# Shaping a minibinder against the YoeB endoribonuclease

The target is the bacterial endoribonuclease YoeB: MNAKSRAIVFDSQFREDLRWWYKTDKKIAFRLLDLVESVTADPFTGIGKPEPIKYLEANTWSRRITTEHRLVYRVKDDRIEFLAARYHYT

The starting design is a helical minibinder of 83 residues: MSELLRQLIKEVLREQRELREENEKKFKKVGKITPALKEAEKLLKESVQALIAATENPDEKKLEKKMEKLIKKMKKTKAELKQ

The site on YoeB runs from a strand carrying A7, I8 and F10 across a helical surface that includes L18, Y22, F30, L33 and V36. Beside this largely hydrophobic patch lie the acidic D34 and E37. The binder covers the site with its first two helices.

All structures here are computed, and every verdict on binding is a prediction from a modelled interface, not a measurement. Each trial edits the current lead, meaning the best design so far.

## The two contact helices and their surroundings

What do R14K, R17Q and V48M do to the starting design? Predicted affinity is far lower. Binder position 14 only grazes target E37 either way, but Q17 gives up the arginine's salt bridge to E37. On helix 2, M48 keeps target Y22 and F30 and adds A29 and L33, while other binder residues lose contact with target I8, F10 and Y22. The missing salt bridge is a plausible cause, though no edit is isolated.

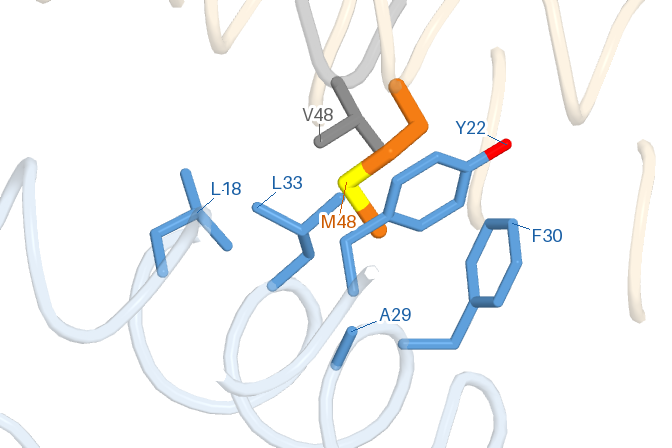
V48M beside target Y22, A29, F30 and L33, with the old side chain in gray, the new one in orange and target residues in blue. Each close-up shows one of several predicted models, with close polar atoms joined by dashes; the description keeps to bonds found in a majority of the models.

How do Q16L, K45M and L51Y fare? They come out far behind in the prediction. In the starting design, binder Q16 and L51 rest against target L33, and K45 against target Y22. The variant cannot be placed reliably, so its contacts are unknown. Tyrosine may be too bulky for the leucine's space.

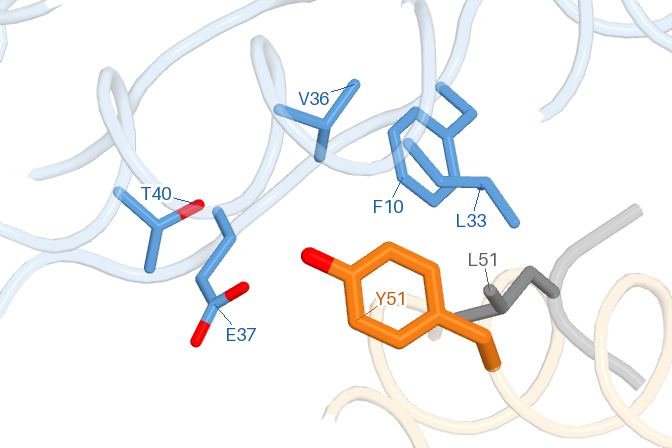
L51Y with target F10, L33, V36, E37 and T40.

What about Q7K and V30I, both on helix 1? This pair scores above the starting design and becomes the current lead. Neither position holds a lasting contact with YoeB before or after, so the contacts do not explain the gain.

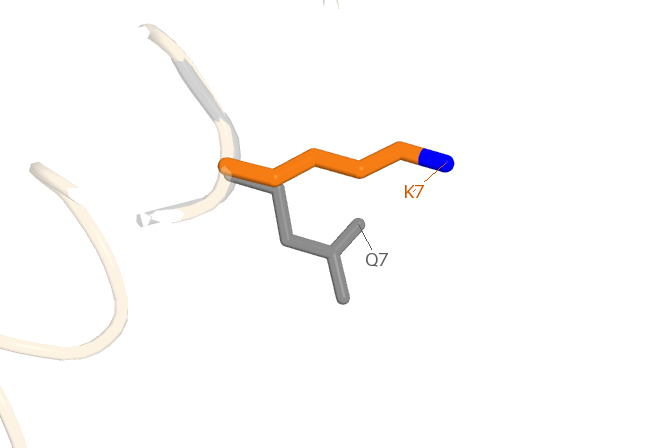
Q7K, with no target residue near enough to draw.

Where do R6E and L44F leave the design? It falls behind the current lead in the prediction. Binder R6 hydrogen-bonds to target S5 and lies against I8, whereas the shorter, acidic E6 meets only target A7. F44 keeps the leucine's contact with target F30, but binder V48 loses F30, and binder M1 and I9 lose target I8. Either edit could be disturbing its neighbours.

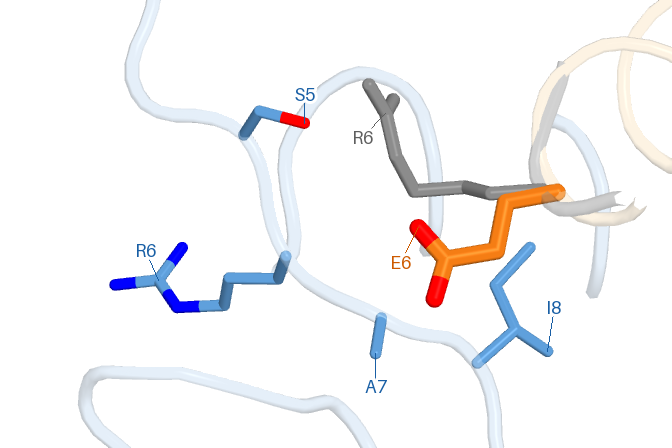
R6E alongside target S5, R6, A7 and I8.

## The hydrophobic centre and its polar rim

What happens with L13K and L51V? Predicted affinity drops sharply, and no dependable bound arrangement emerges. Binder L13 sits against target L33, V36 and E37, and binder L51 also meets L33. Lysine might seem a partner for E37, but it probably brings a charge onto hydrophobic surface, while valine shortens the reach of position 51.

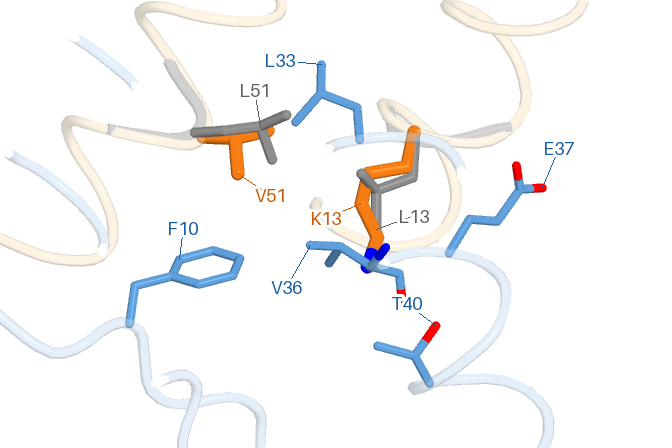
L13K and L51V laid onto the earlier design's pose, near target F10, L33, V36 and E37.

How does R20Y do on its own? It scores far below the current lead. The binder's arginine lies along target F30 and forms a salt bridge with D34, and the variant has no trustworthy placement. Tyrosine could in principle pair with an aromatic ring, but it has no positive charge for D34, which suggests that this spot needs both reach and charge.

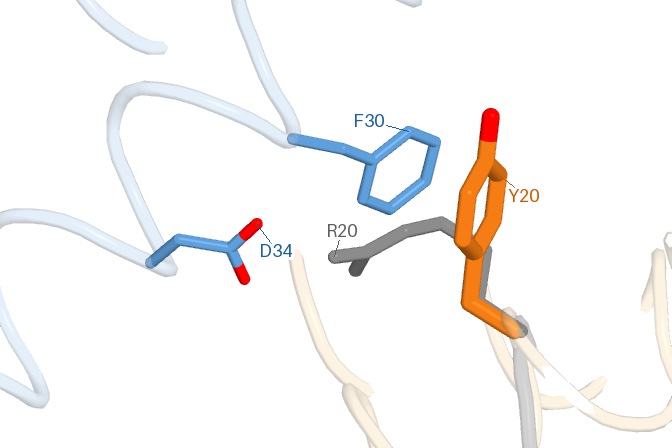
R20Y superimposed on the earlier design's pose, with target F30 and D34.

And L13K paired with T55F? This variant also lands far behind in the prediction, with its position on YoeB unresolved. Besides replacing the central leucine, it removes a hydroxyl from the loop after helix 2, where the current lead's T55 hydrogen-bonds to target R15 and the backbone of F10. A phenylalanine side chain cannot make such bonds, though L13K alone might account for the loss.

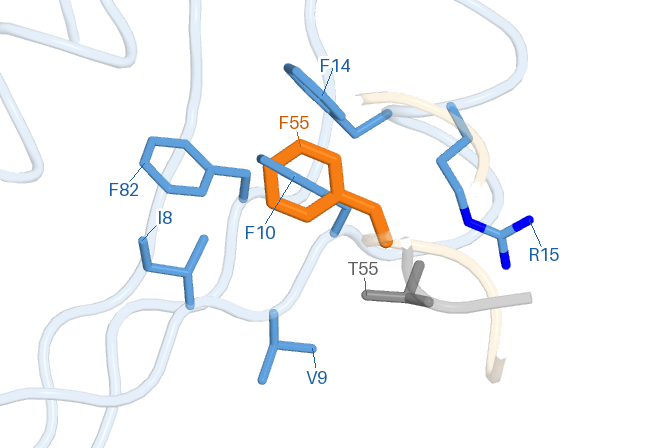
T55F laid onto the earlier design's pose, among target residues including F10, F14 and R15.

## Contacts around target I8 and F30

What does M1W do at the binder's N-terminus? Predicted affinity is lower. Tryptophan leans on target I8 just as methionine does, and binder R17 picks up a contact with target D34. The larger ring finds no new partner, but the contacts give no clear reason for the decline.

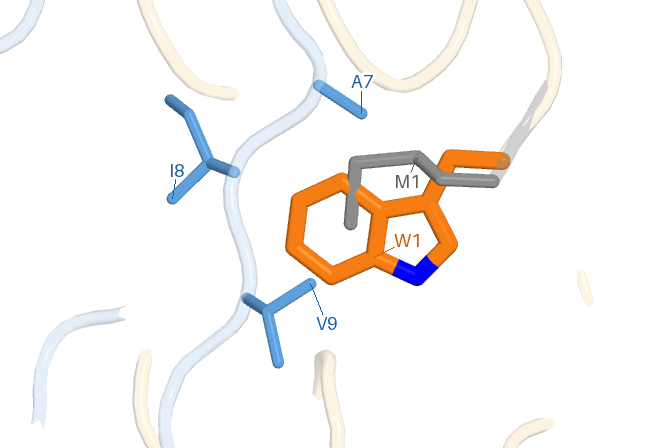
M1W next to target A7, I8 and V9.

How does helix 2 take L44P? The design comes out far behind in the prediction. P44 still touches target F30, and binder K45 even gains target K26. The likely trouble lies within the binder, since proline lacks the backbone NH that a helix uses for hydrogen bonding.

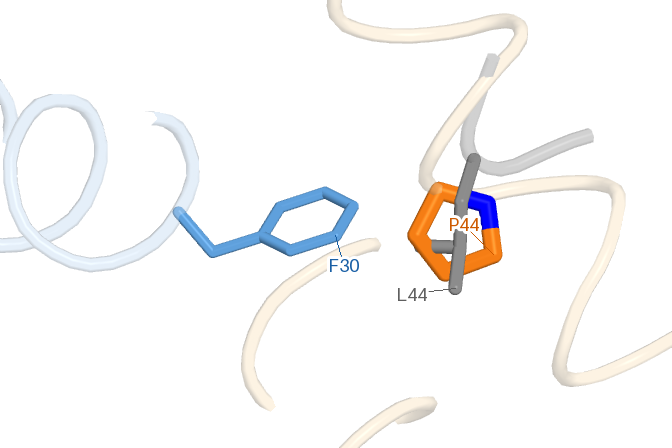
L44P with target F30.

What comes of combining M1L, R20L and L51Y? The trio scores far below the current lead and yields no reliable complex. The original residues meet target I8, F30 and L33 respectively, and leucine at position 20 cannot keep the salt bridge to target D34. This echoes the earlier losses involving positions 20 and 51, without separating their effects.

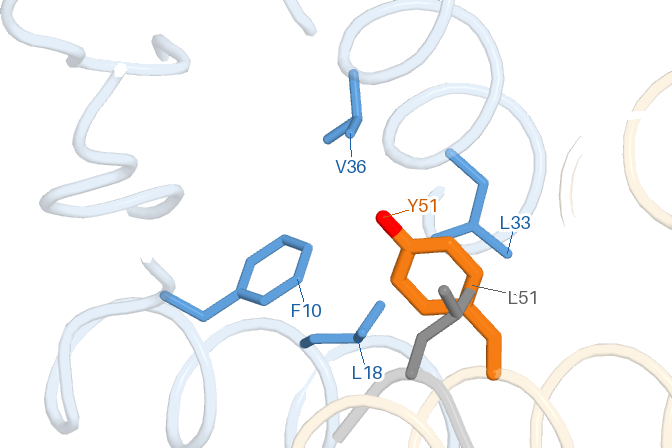
L51Y among target F10, L18, L33 and V36.

How do L13K, K45S and T55E compare with the current lead? Predicted affinity is much lower, and the binding geometry is uncertain. Serine is probably too short to reach target Y22 as K45 does, and E55 puts a charge where threonine meets target F10 and R15. Every variant with L13K fares this poorly, which makes it a strong suspect, although it never appears alone.

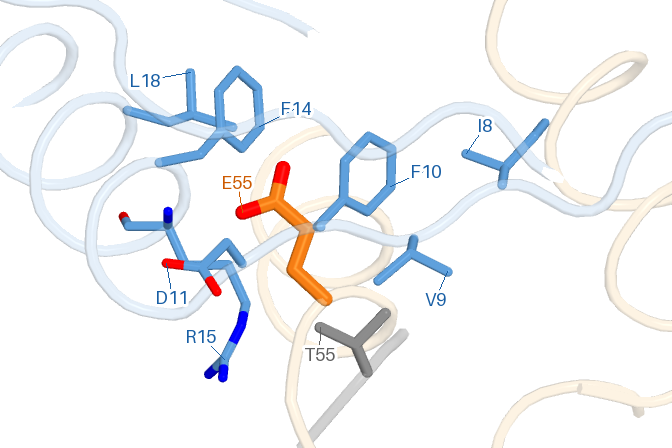
T55E superimposed on the earlier design's pose, near target F10, D11, F14 and R15.

What is the effect of M1Q? It comes out ahead in the prediction and joins Q7K and V30I in the current lead. Glutamine keeps the contact with target I8, adds A7 and hydrogen-bonds to the backbone of I8. An exposed strand offers polar backbone groups, and a flexible amide seems to suit them better than methionine or tryptophan, neither of which makes that bond here.

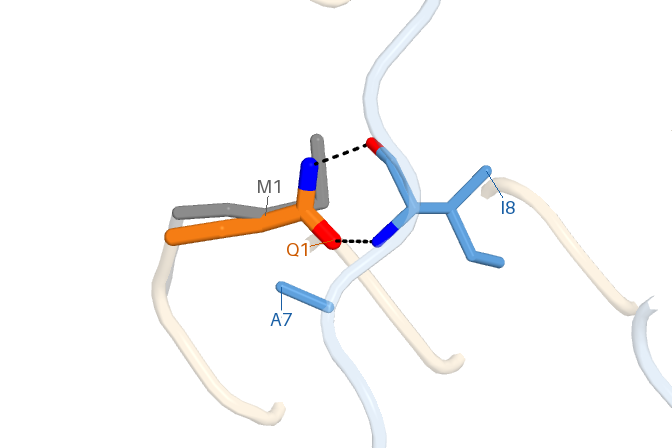
M1Q beside target A7 and I8.

## Around target F10 and along the helices

Where do A54I, P58A and L63M take the design? Predicted affinity is higher, and all three edits are carried forward. Binder A54 only brushes target F10, whereas the larger I54 settles against the ring, and binder L51 now reaches it too. Positions 58 and 63 have no stable contact with YoeB in either form. Better coverage of F10 is one possible reason, but the other edits may act through the binder's fold.

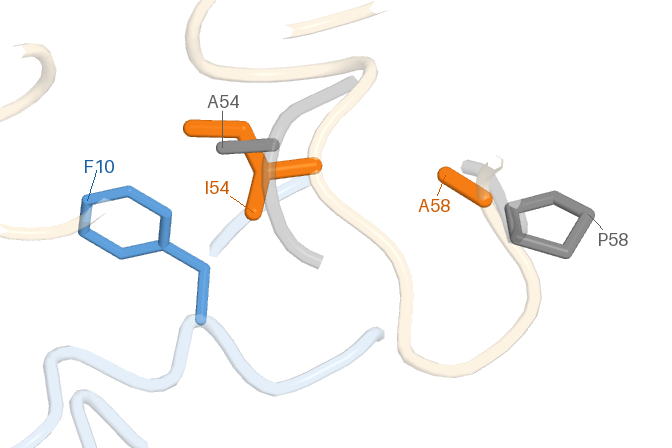
A54I and P58A, shown with target F10.

What follows from Q49K and K61E? The prediction is about level, so the current lead stays. Neither position engages the target steadily, before or after. Binder R6 gains contacts along target S5, R6 and A7, while binder I9 and L51 lose target F10, and these shifts may offset each other.

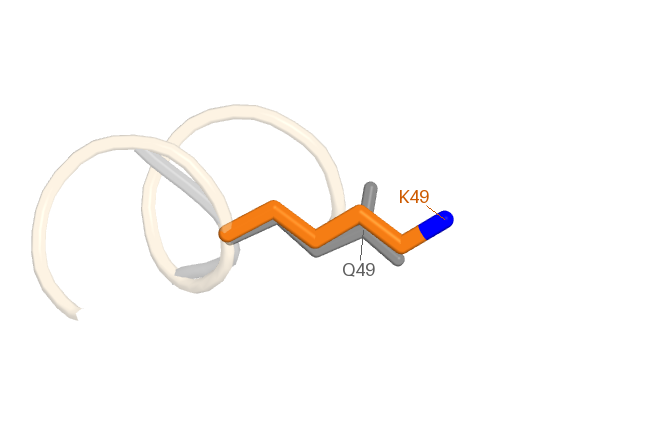
Q49K, with no target residue within drawing distance.

How does helix 1 respond to R6L, Q16V and R17Y? The variant scores far below the current lead. L6 still lies along the target strand but lacks the hydrogen bond to S5, and V16 touches target F30 instead of L33. Y17 meets target D34 and forfeits the salt bridge to E37, which binder R14 takes up. Contacts with target I8, F10 and T40 are lost elsewhere, so the substitute bridge apparently cannot make up for the combined changes.

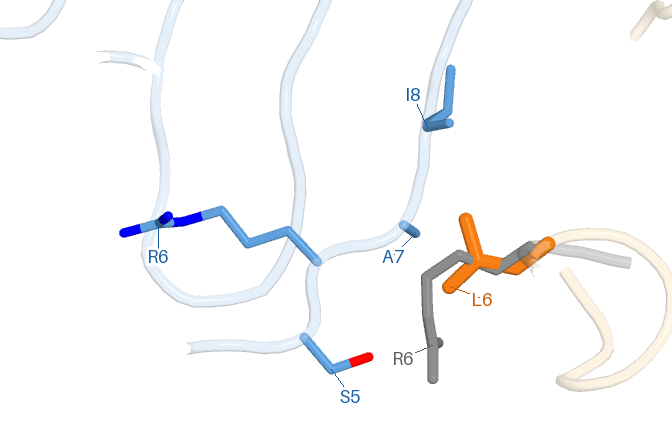
Binder edit R6L with target S5, R6, A7 and I8.

What do I52L and I54A change? Predicted affinity is about the same, and the edits are not kept. L52 retains target L18 and R19 and adds R15. Binder positions 54 and 51 let go of target F10, while binder T55 gains a hydrogen bond to its backbone. Either the gains balance the losses, or I54 matters less than its contact suggests.

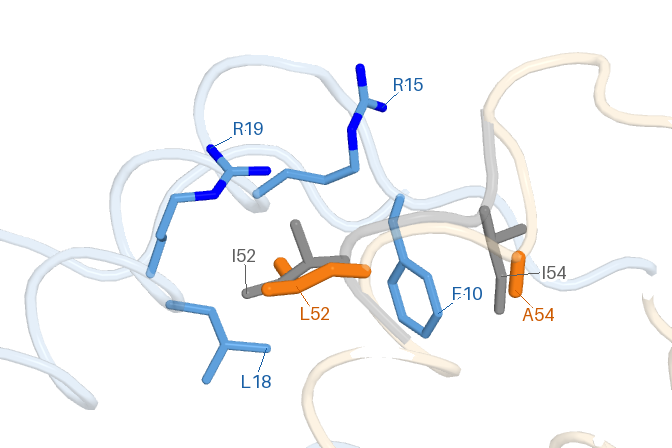
I52L and I54A with target F10, R15, L18 and R19.

## The whole interface

The best design overall carries M1Q, Q7K, V30I, A54I, P58A and L63M, and its predicted affinity is far higher than that of the starting design.

Its sequence is: QSELLRKLIKEVLREQRELREENEKKFKKIGKITPALKEAEKLLKESVQALIAITENADEKKMEKKMEKLIKKMKKTKAELKQ

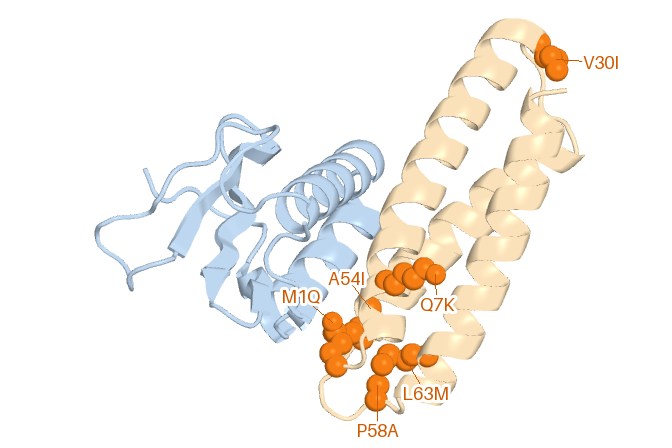
The whole final complex, with the target in pale blue, the binder in pale orange and the side chains that differ from the start as orange spheres.

The predictions favor a binder with aliphatic side chains at the centre. Binder I9, L13, L44, V48, L51 and I52 cover the surface formed by target I8, F10, L18, Y22, F30, L33 and V36. Isoleucine at binder position 54 extends that cover, although alanine does about as well when paired with L52.

Around the centre, they favor long polar side chains with specific partners: binder R17 and R20 for target E37 and D34, binder R6 for target S5, and binder Q1 for the backbone of target I8. Among these, single edits support only Q1 and R20, and the others rest on combined trials.

They disfavor proline at binder position 44, tryptophan at 1 and tyrosine at 20. With less certainty about the individual edits, they also argue against lysine at 13, tyrosine or valine at 51, and giving up the arginines at 6 and 17.